# Learning a VapC surface one edit at a time

The target is Ribonuclease VapC from bacteria, a family best known as the toxin half of toxin–antitoxin pairs. The binder is an 82-residue minibinder. Nothing here was tested at the bench: the structures, and every effect on binding, come from a model's predictions.

Target sequence: MIGLDTNVLVRFLVEDDPDQGRAARALFDRLTEADPGFLSREVMIETVWVLERAYRFDRAQISGALSGLLDAAELVIEAGEDIALALERYRKGGPGMADHMIRIAADRAGCDTVYTFDRKAAAQGDMTLLT

Starting design: MNPHLKYFYDLVAEFKETARRFRATDDPEEKRELLRWGKKLTREIYFSFILGIEKNPDISEEEKRRAERELKEAREELKRLQ

Modelled complex:
Amino acid sequence: MIGLDTNVLVRFLVEDDPDQGRAARALFDRLTEADPGFLSREVMIETVWVLERAYRFDRAQISGALSGLLDAAELVIEAGEDIALALERYRKGGPGMADHMIRIAADRAGCDTVYTFDRKAAAQGDMTLLT
Amino acid sequence: MNPHLKYFYDLVAEFKETARRFRATDDPEEKRELLRWGKKLTREIYFSFILGIEKNPDISEEEKRRAERELKEAREELKRLQ
């Protein structure tokens, strides 16, 4: 099993660099269920941020692409069920992907609330604004 | 041809060849491997469409509709192989 970094995943998803895109695709083509690629929750969150900020894709495009990875038998995605839930919430609106993941992790731990200084996360992400 | 369309159609051509080989072989191991490749290719075709074609201002609406039909056909063909 091999780990996949954010830039490798981004080059695989986005065909804007012919050499790195070819290398990334070749690596992904070698993955199997018996010898899979690993994507951490951190890589999944960062990939959303990169596609949104650097490439200006919308939430439907981003959530569609990353949800497609969750179906791949040759990929092991850390906290895959939480990632799927976060992507669904992210597609519908609210704060960024990281904030959706924070709220989900807090729910799993039994937290009463999540405090934040981020006004958007408080208003849209079911968090409590700390003033 | 727009480079995103060329990349998309190259993937579609690879998928069609994979499906042809799947139907032509009687070897269960080869069928299983070809099905794995078909699933991988269909995901790449989908990524290519949604990230490179669907909202690309340099691609005409007619070209977008053709690409979308090819994506749908590839997905339907994959279902038939399973």
């Amino acid at each position: 099993m091999i780990g996949l970094d954010t830039n490798v995943l981004v080059r695989f998803l986005v065909e804007d660099d012919p050499d790195q895109g070819r290398a990334a695709r070749a690596l992904f083509d070698r993955l199997t269920e018996a010898d899979p690629g690993f994507l951490s929750r951190e890589v999944m969150i960062e990939t959303v941020w990169v596609l949104e900020r650097a490439y200006r894709f919308d939430r439907a495009q981003i959530s569609g692409a990353l949800s497609g990875l969750l179906d791949a038998a040759e990929l092991v995605i850390e906290a895959g069920e939480d990632i799927a839930l976060a992507l669904e919430r992210y597609r519908k609106g609210g704060p960024g992907m990281a904030d959706h993941m924070i709220r989900i992790a807090a729910d799993r731990a039994g937290c009463d609330t999540v405090y934040t200084f981020d006004r958007k996360a408080a208003a849209q992400g079911d968090m409590t604004l700390l003033t | 041809m727009n480079p995103h369309l060329k990349y998309f159609y190259d993937l579609v051509a690879e998928f069609k060849e994979t499906a042809r080989r799947f139907r032509a072989t009687d070897d269960p191991e080869e069928k299983r491997e070809l099905l794995r490749w078909g699933k991988k290719l269909t995901r790449e075709i989908y990524f290519s469409f949604i990230l490179g074609i669907e909202k690309n201002p340099d691609i005409s609406e007619e070209e977008k509709r053709r690409a979308e039909r090819e994506l749908k056909e590839a997905r339907e063909e994959l279902k038939r192989l399973q």

In the starting pose, the binder lays two helices against the target. Helix 2 does most of the work. Its F47 and L51 sit in a greasy patch that includes target F12, L13 and F57, and I50 makes a backbone H-bond to target Q61. Around that patch the contacts turn polar. K40 H-bonds to the backbone of target D29 and L31, R43 forms a salt bridge with target E74, and E44 forms one with target R25. W37 rests against target D29, and Y46 against target G64. Helix 1 adds Y7, against target E15, and E14, paired with target R25. In the loop after helix 2, K55 pairs with target D58.

Each variant below is compared with the template, meaning the best design so far.

## L51Q

Problem: L51, on helix 2, nestles against target L13 and F57. The edit swaps this oily side chain for a polar one of similar length. Pick the right word for the L51Q variant's predicted binding: stronger or weaker?

Solution: Weaker, by a large margin. The model no longer settles on a trustworthy pose, so there are no new contacts to read. A likely reason is that glutamine's polar end is poorly matched to a greasy pocket. The starting design remains the template.

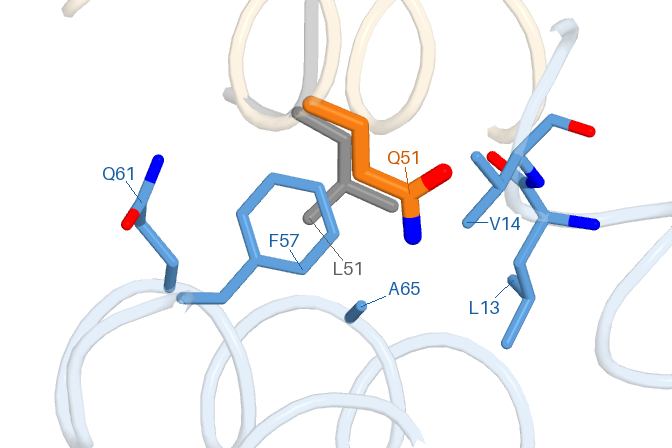
L51Q laid onto the earlier design's pose, with the old side chain in gray, the new one in orange and target residues L13, V14, F57, Q61 and A65 in blue. The close-ups each come from a single predicted structure, whose polar contacts are dashed; the text goes by what most predictions agree on, which may be fewer bonds.

## E44W

Problem: E44, in the middle of helix 2, touches target F12 and R25. It forms a salt bridge with R25 but also sits near D29, which carries the same negative charge. The edit puts a large aromatic there. Summarise the predicted binding consequence of the E44W variant for the target.

Solution: Enhanced binding. W44 now lies against target F12, F28 and D29, and K55 picks up a contact with target Q61. The salt bridge is gone, but the tryptophan probably repays it with aromatic surface against two phenylalanines, and it no longer sets a negative charge beside D29. E44W joins the template.

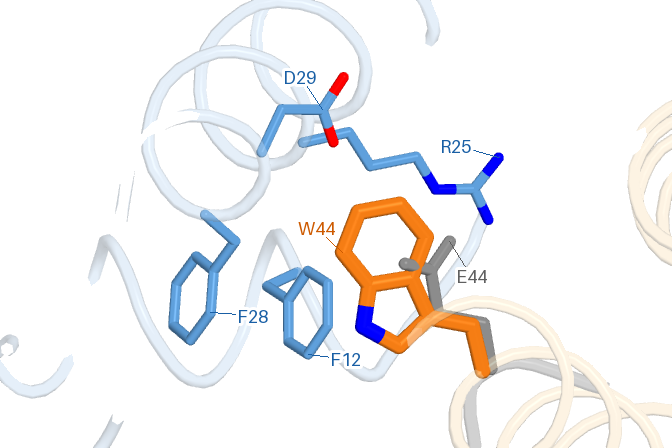
E44W beside target residues F12, R25, F28 and D29.

## K40W

Problem: K40, one turn before W44, H-bonds to the backbone of target F28, D29 and L31 and rests against E74. The edit replaces this long, charged side chain with a bulky aromatic. Does K40W weaken or strengthen predicted binding to the target?

Solution: It weakens it, and severely. Again the model offers no pose worth trusting. Tryptophan lacks lysine's positive charge, which probably suits the spot near acidic D29 and E74. The template keeps K40.

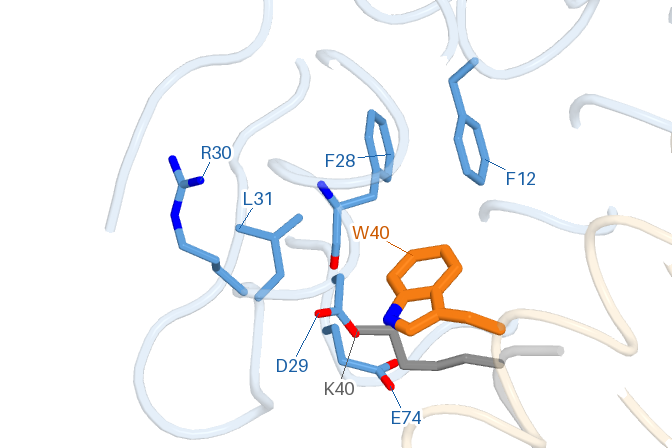
K40W beside target residues F12, F28, D29, R30, L31 and E74.

## W37Q

Problem: W37, nearer the start of helix 2, leans on target D29 and little else. The edit trades its broad aromatic ring for a smaller polar side chain. Pick the right word for the W37Q variant's predicted binding: stronger or weaker?

Solution: Stronger, by a large margin. The contacts don't explain it: Q37 makes no lasting contact in this model, and K40 loses its H-bond to the backbone of F28 and its touch on E74. One possibility is that a mostly exposed tryptophan beside a charged aspartate was a poor fit. W37Q joins the template.

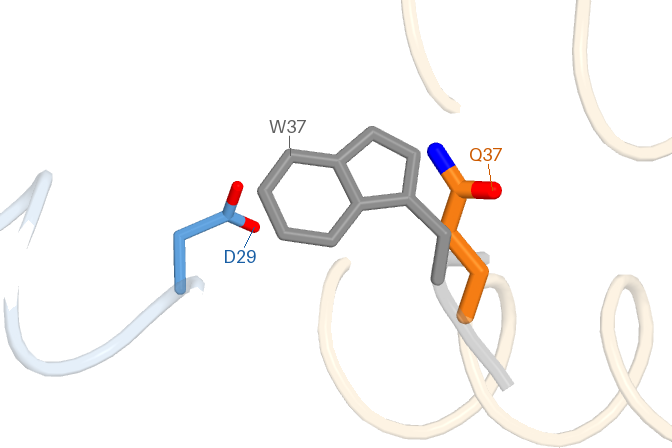
W37Q beside target residue D29.

## R36A

Problem: R36, next to Q37 on helix 2, has no lasting contact with the target. The edit cuts its long, charged side chain down to a methyl group. Summarise the predicted binding consequence of the R36A variant for the target.

Solution: Enhanced binding. A36 touches nothing on the target either, so any benefit is indirect. Elsewhere, E14 pairs with target R25, and K40 recovers both its H-bond to the backbone of F28 and its contact with E74, while Y7 lets go of R25. Why removing R36 would bring these changes isn't clear from the contacts. R36A joins the template.

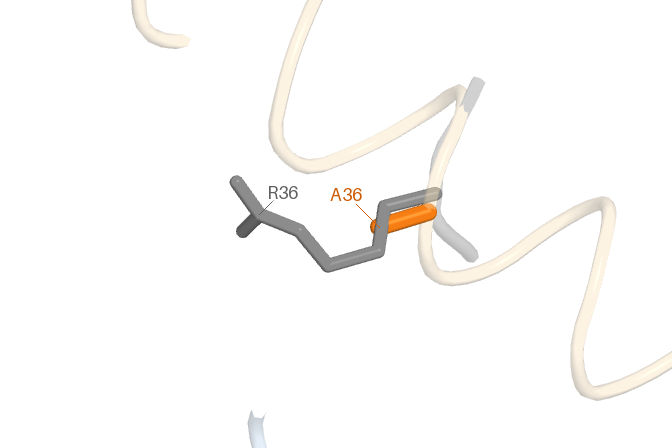
R36A on helix 2, with no target residue close enough to be drawn.

## Y7R

Problem: Y7, on helix 1, sits against target E15. The edit replaces a neutral aromatic with a positively charged side chain. Does Y7R weaken or strengthen predicted binding to the target?

Solution: Neither; it holds steady. R7 still touches E15 and adds a salt bridge to it, and K55 gains a contact with target D58. But R7 also comes close to target R25, and that repulsion between like charges may offset the gain. The template keeps Y7.

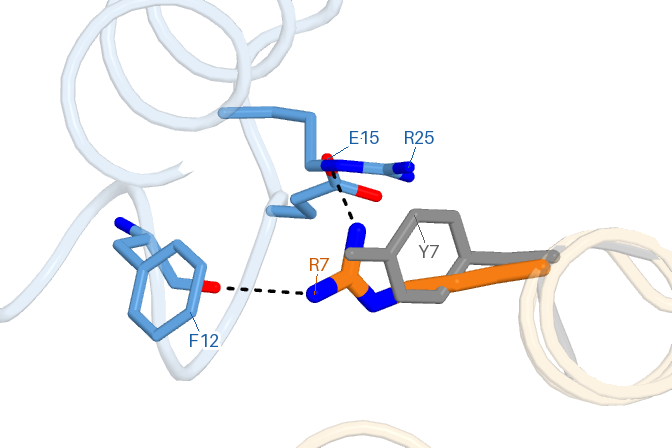
Y7R beside target residues F12, E15 and R25.

## T18V

Problem: T18, further along helix 1, has no lasting contact with the target. The edit swaps its hydroxyl for a methyl group, keeping nearly the same size. Pick the right word for the T18V variant's predicted binding: stronger or weaker?

Solution: Neither; about equal. V18 doesn't reach the target either, and the rest of the interface is unchanged, which fits a small edit away from the contact surface. The template keeps T18.

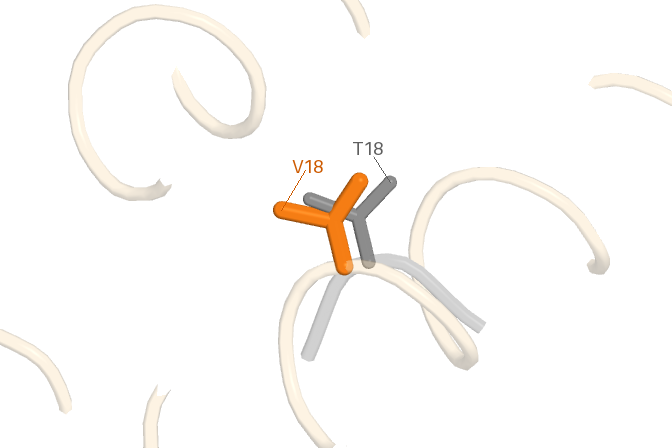
T18V on helix 1, with no target residue close enough to be drawn.

## Y46S

Problem: Y46, on helix 2, only grazes target G64. The edit removes the whole aromatic ring and leaves a small polar side chain. Summarise the predicted binding consequence of the Y46S variant for the target.

Solution: Unaltered binding, near enough. S46 no longer meets the target. Nearby, I50 trades its contacts with G64 and A65 for one with Q61, and R43 loses touch with G68. The ring probably contributed little, since its contact was so light. The template keeps Y46.

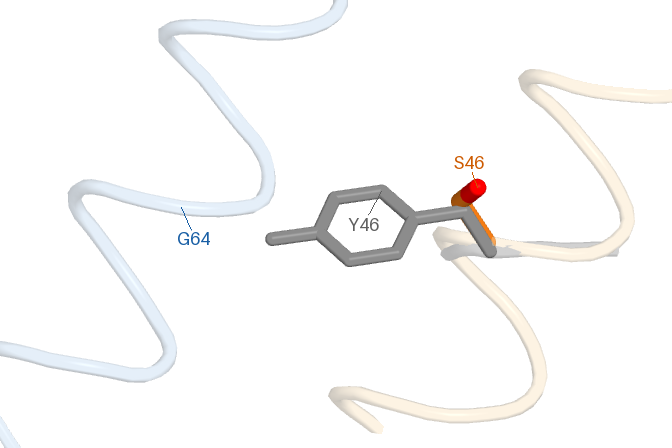
Y46S beside target residue G64.

## W44D

Problem: W44, itself an earlier edit, now touches target F12, R25, F28 and D29. This edit replaces it with a short, negatively charged side chain. Does W44D weaken or strengthen predicted binding to the target?

Solution: It weakens it, by a large margin. D44 keeps only F12 and sits near D29, a like charge. Losing the aromatic surface while adding that repulsion is the probable cause. The template keeps W44.

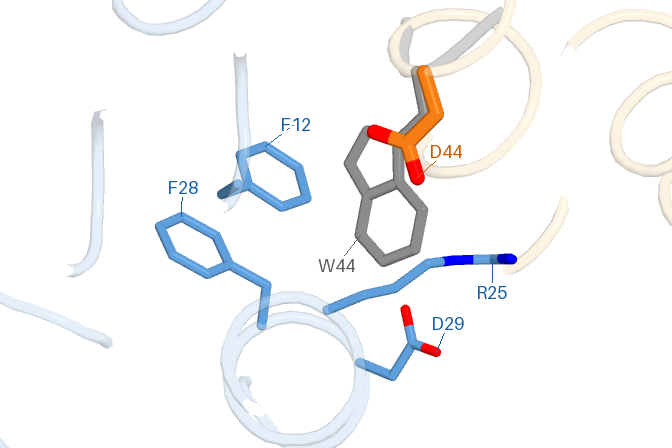
W44D beside target residues F12, R25, F28 and D29.

## K6Q

Problem: K6, just before Y7 on helix 1, makes no lasting contact with the target. The edit removes its positive charge but keeps a polar side chain. Pick the right word for the K6Q variant's predicted binding: stronger or weaker?

Solution: Neither; about equal. Q6 stays clear of the target too, and no other contact shifts, so the charge at this position seems to matter little. The template keeps K6.

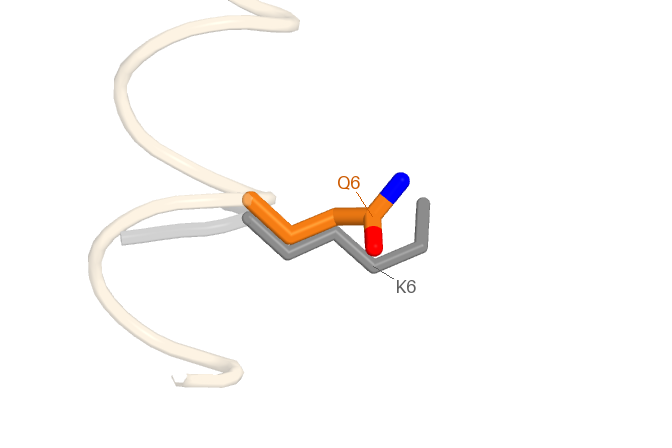
K6Q on helix 1, with no target residue close enough to be drawn.

## Y46F

Problem: Back to Y46 and its light touch on target G64. This edit keeps the ring and removes only the hydroxyl. Summarise the predicted binding consequence of the Y46F variant for the target.

Solution: Unaltered binding, to within the model's resolution. F46 rests a little more firmly on G64, but glycine has no side chain to grip, which may be why the closer contact earns nothing visible. The template keeps Y46.

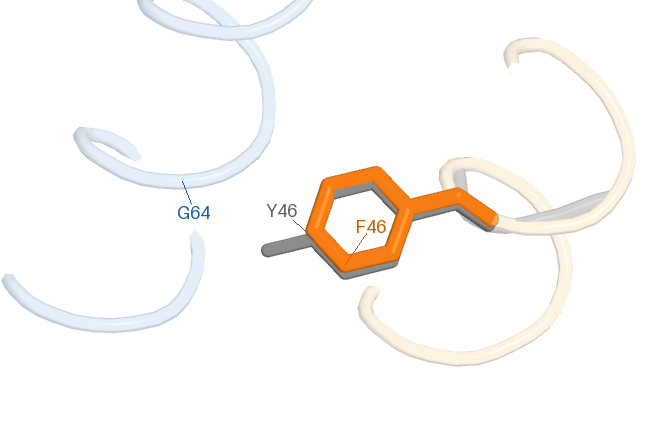
Y46F beside target residue G64.

## Y7H

Problem: Y7 again, against target E15. This edit exchanges the phenol for a smaller, more polar aromatic ring. Does Y7H weaken or strengthen predicted binding to the target?

Solution: Neither; it's steady. H7 keeps the contact with E15 and the rest of the interface stays put. As with arginine here, touching E15 seems to be enough, whatever side chain does it. The template keeps Y7.

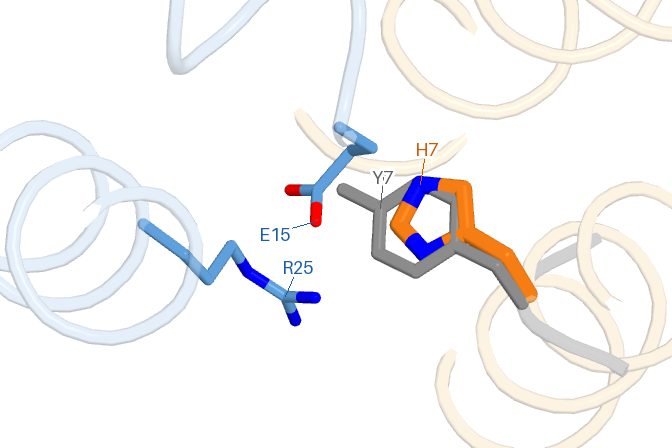
Y7H beside target residues E15 and R25.

## I50F

Problem: I50, on helix 2, touches target G64 and A65 with its side chain, while its backbone H-bonds to Q61. The edit installs a larger, flat aromatic. Pick the right word for the I50F variant's predicted binding: stronger or weaker?

Solution: Weaker, by a large margin. The backbone H-bond survives, but the contacts with G64 and A65 do not. E14 loses its salt bridge with R25, K40 its H-bond to the backbone of F28, and R43 its touch on G68; Y7 gains R25. The bigger ring probably doesn't fit where isoleucine did. The template keeps I50.

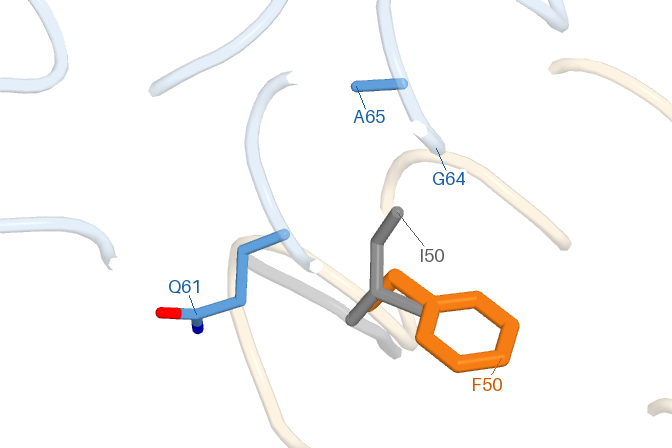
I50F beside target residues Q61, G64 and A65.

## K40W, on the newer template

Problem: The same edit as before, now with W44, Q37 and A36 in place. K40 again H-bonds to the backbone of target F28, D29 and L31 and rests against E74. Summarise the predicted binding consequence of the K40W variant for the target.

Solution: Reduced binding, again by a large margin. This time there is a pose to read. W40 touches F12, F28 and E74 but keeps only the backbone H-bond at F28, and W44 loses F28 and D29. New H-bonds from H4 to E15 and from Y46 to the backbone of G64 don't make up for it. The newcomer probably crowds W44 as well as giving up lysine's charge. The template keeps K40.

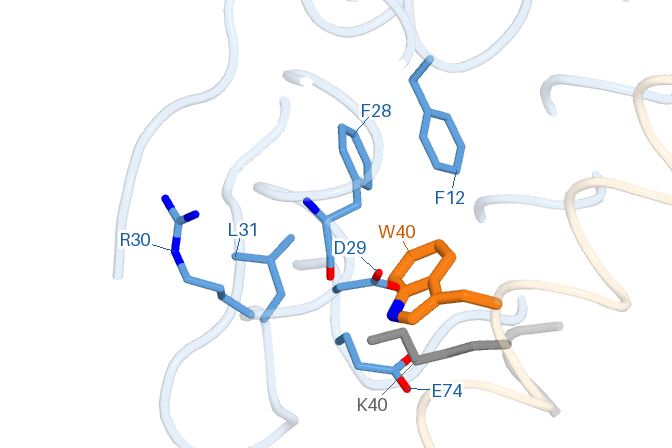
K40W on the newer template, beside target residues F12, F28, D29, R30, L31 and E74.

## W44E

Problem: W44 touches target F12, R25, F28 and D29. This edit restores the glutamate of the starting design, but among the newer neighbours. Does W44E weaken or strengthen predicted binding to the target?

Solution: It weakens it, though less drastically than aspartate did. E44 regains the salt bridge with R25 and keeps F12, but it loses F28 and again sits near D29. Glutamate's extra length, which lets it pair with R25, may explain why it fares better than aspartate. The template keeps W44.

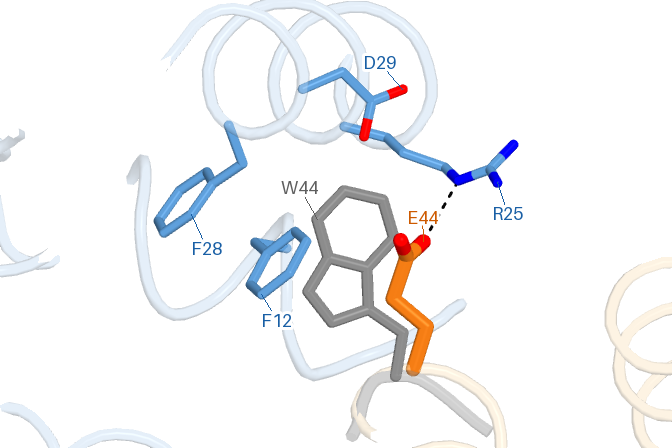
W44E beside target residues F12, R25, F28 and D29.

## R43Q

Problem: R43, on helix 2, lies along target G68 and A72 and forms a salt bridge with E74. The edit keeps a polar side chain but removes the positive charge. Pick the right word for the R43Q variant's predicted binding: stronger or weaker?

Solution: Weaker, by a large margin. Q43 H-bonds to the backbone of G68, but its contact with A72 and the salt bridge with E74 are gone. The lost charge pairing is the likeliest reason. The template keeps R43.

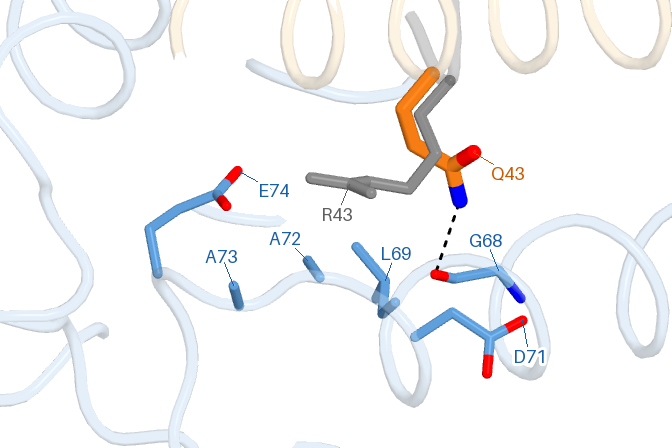
R43Q beside target residues G68, L69, D71, A72, A73 and E74.

## The final design

The best design is the starting one plus E44W/W37Q/R36A, and its predicted binding is far stronger than the start's. In its final model, Q37 does H-bond to target D29.

Final design: MNPHLKYFYDLVAEFKETARRFRATDDPEEKRELLAQGKKLTRWIYFSFILGIEKNPDISEEEKRRAERELKEAREELKRLQ

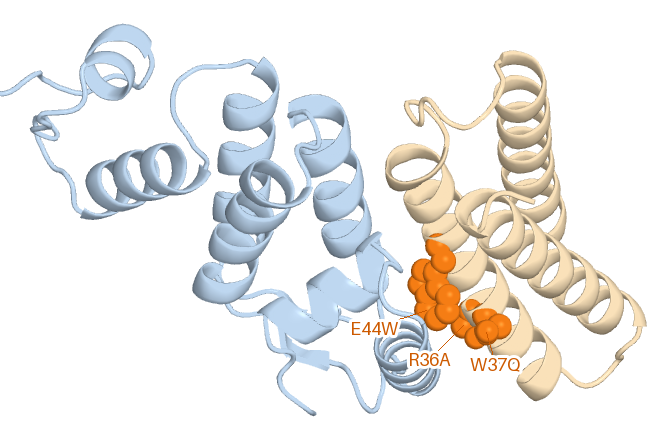
The whole final complex, with the target in pale blue, the binder in pale orange and the side chains that differ from the start as orange spheres.

## What this target wants from a binder

The predictions favor a second helix that is greasy in the middle and positively charged at chosen points. Position 51 wants an oily side chain against target L13 and F57; glutamine fails there. Position 50 favors isoleucine over the bulkier phenylalanine. F47 fills the same greasy patch, though no edit tested it.

Position 44 favors tryptophan against target F12, F28 and D29. Glutamate is weaker and aspartate weaker still, so avoid acids beside D29. Position 40 wants lysine, which reaches the backbone of F28, D29 and L31; tryptophan failed there on both templates. Position 43 wants arginine's positive charge for E74.

At position 37, glutamine is favored over tryptophan, and at 36, alanine over arginine, though the contacts explain neither well. Positions 7 and 46 tolerated every swap tried, as did 6 and 18, away from the target. They look like places to tune other properties, not to look for affinity.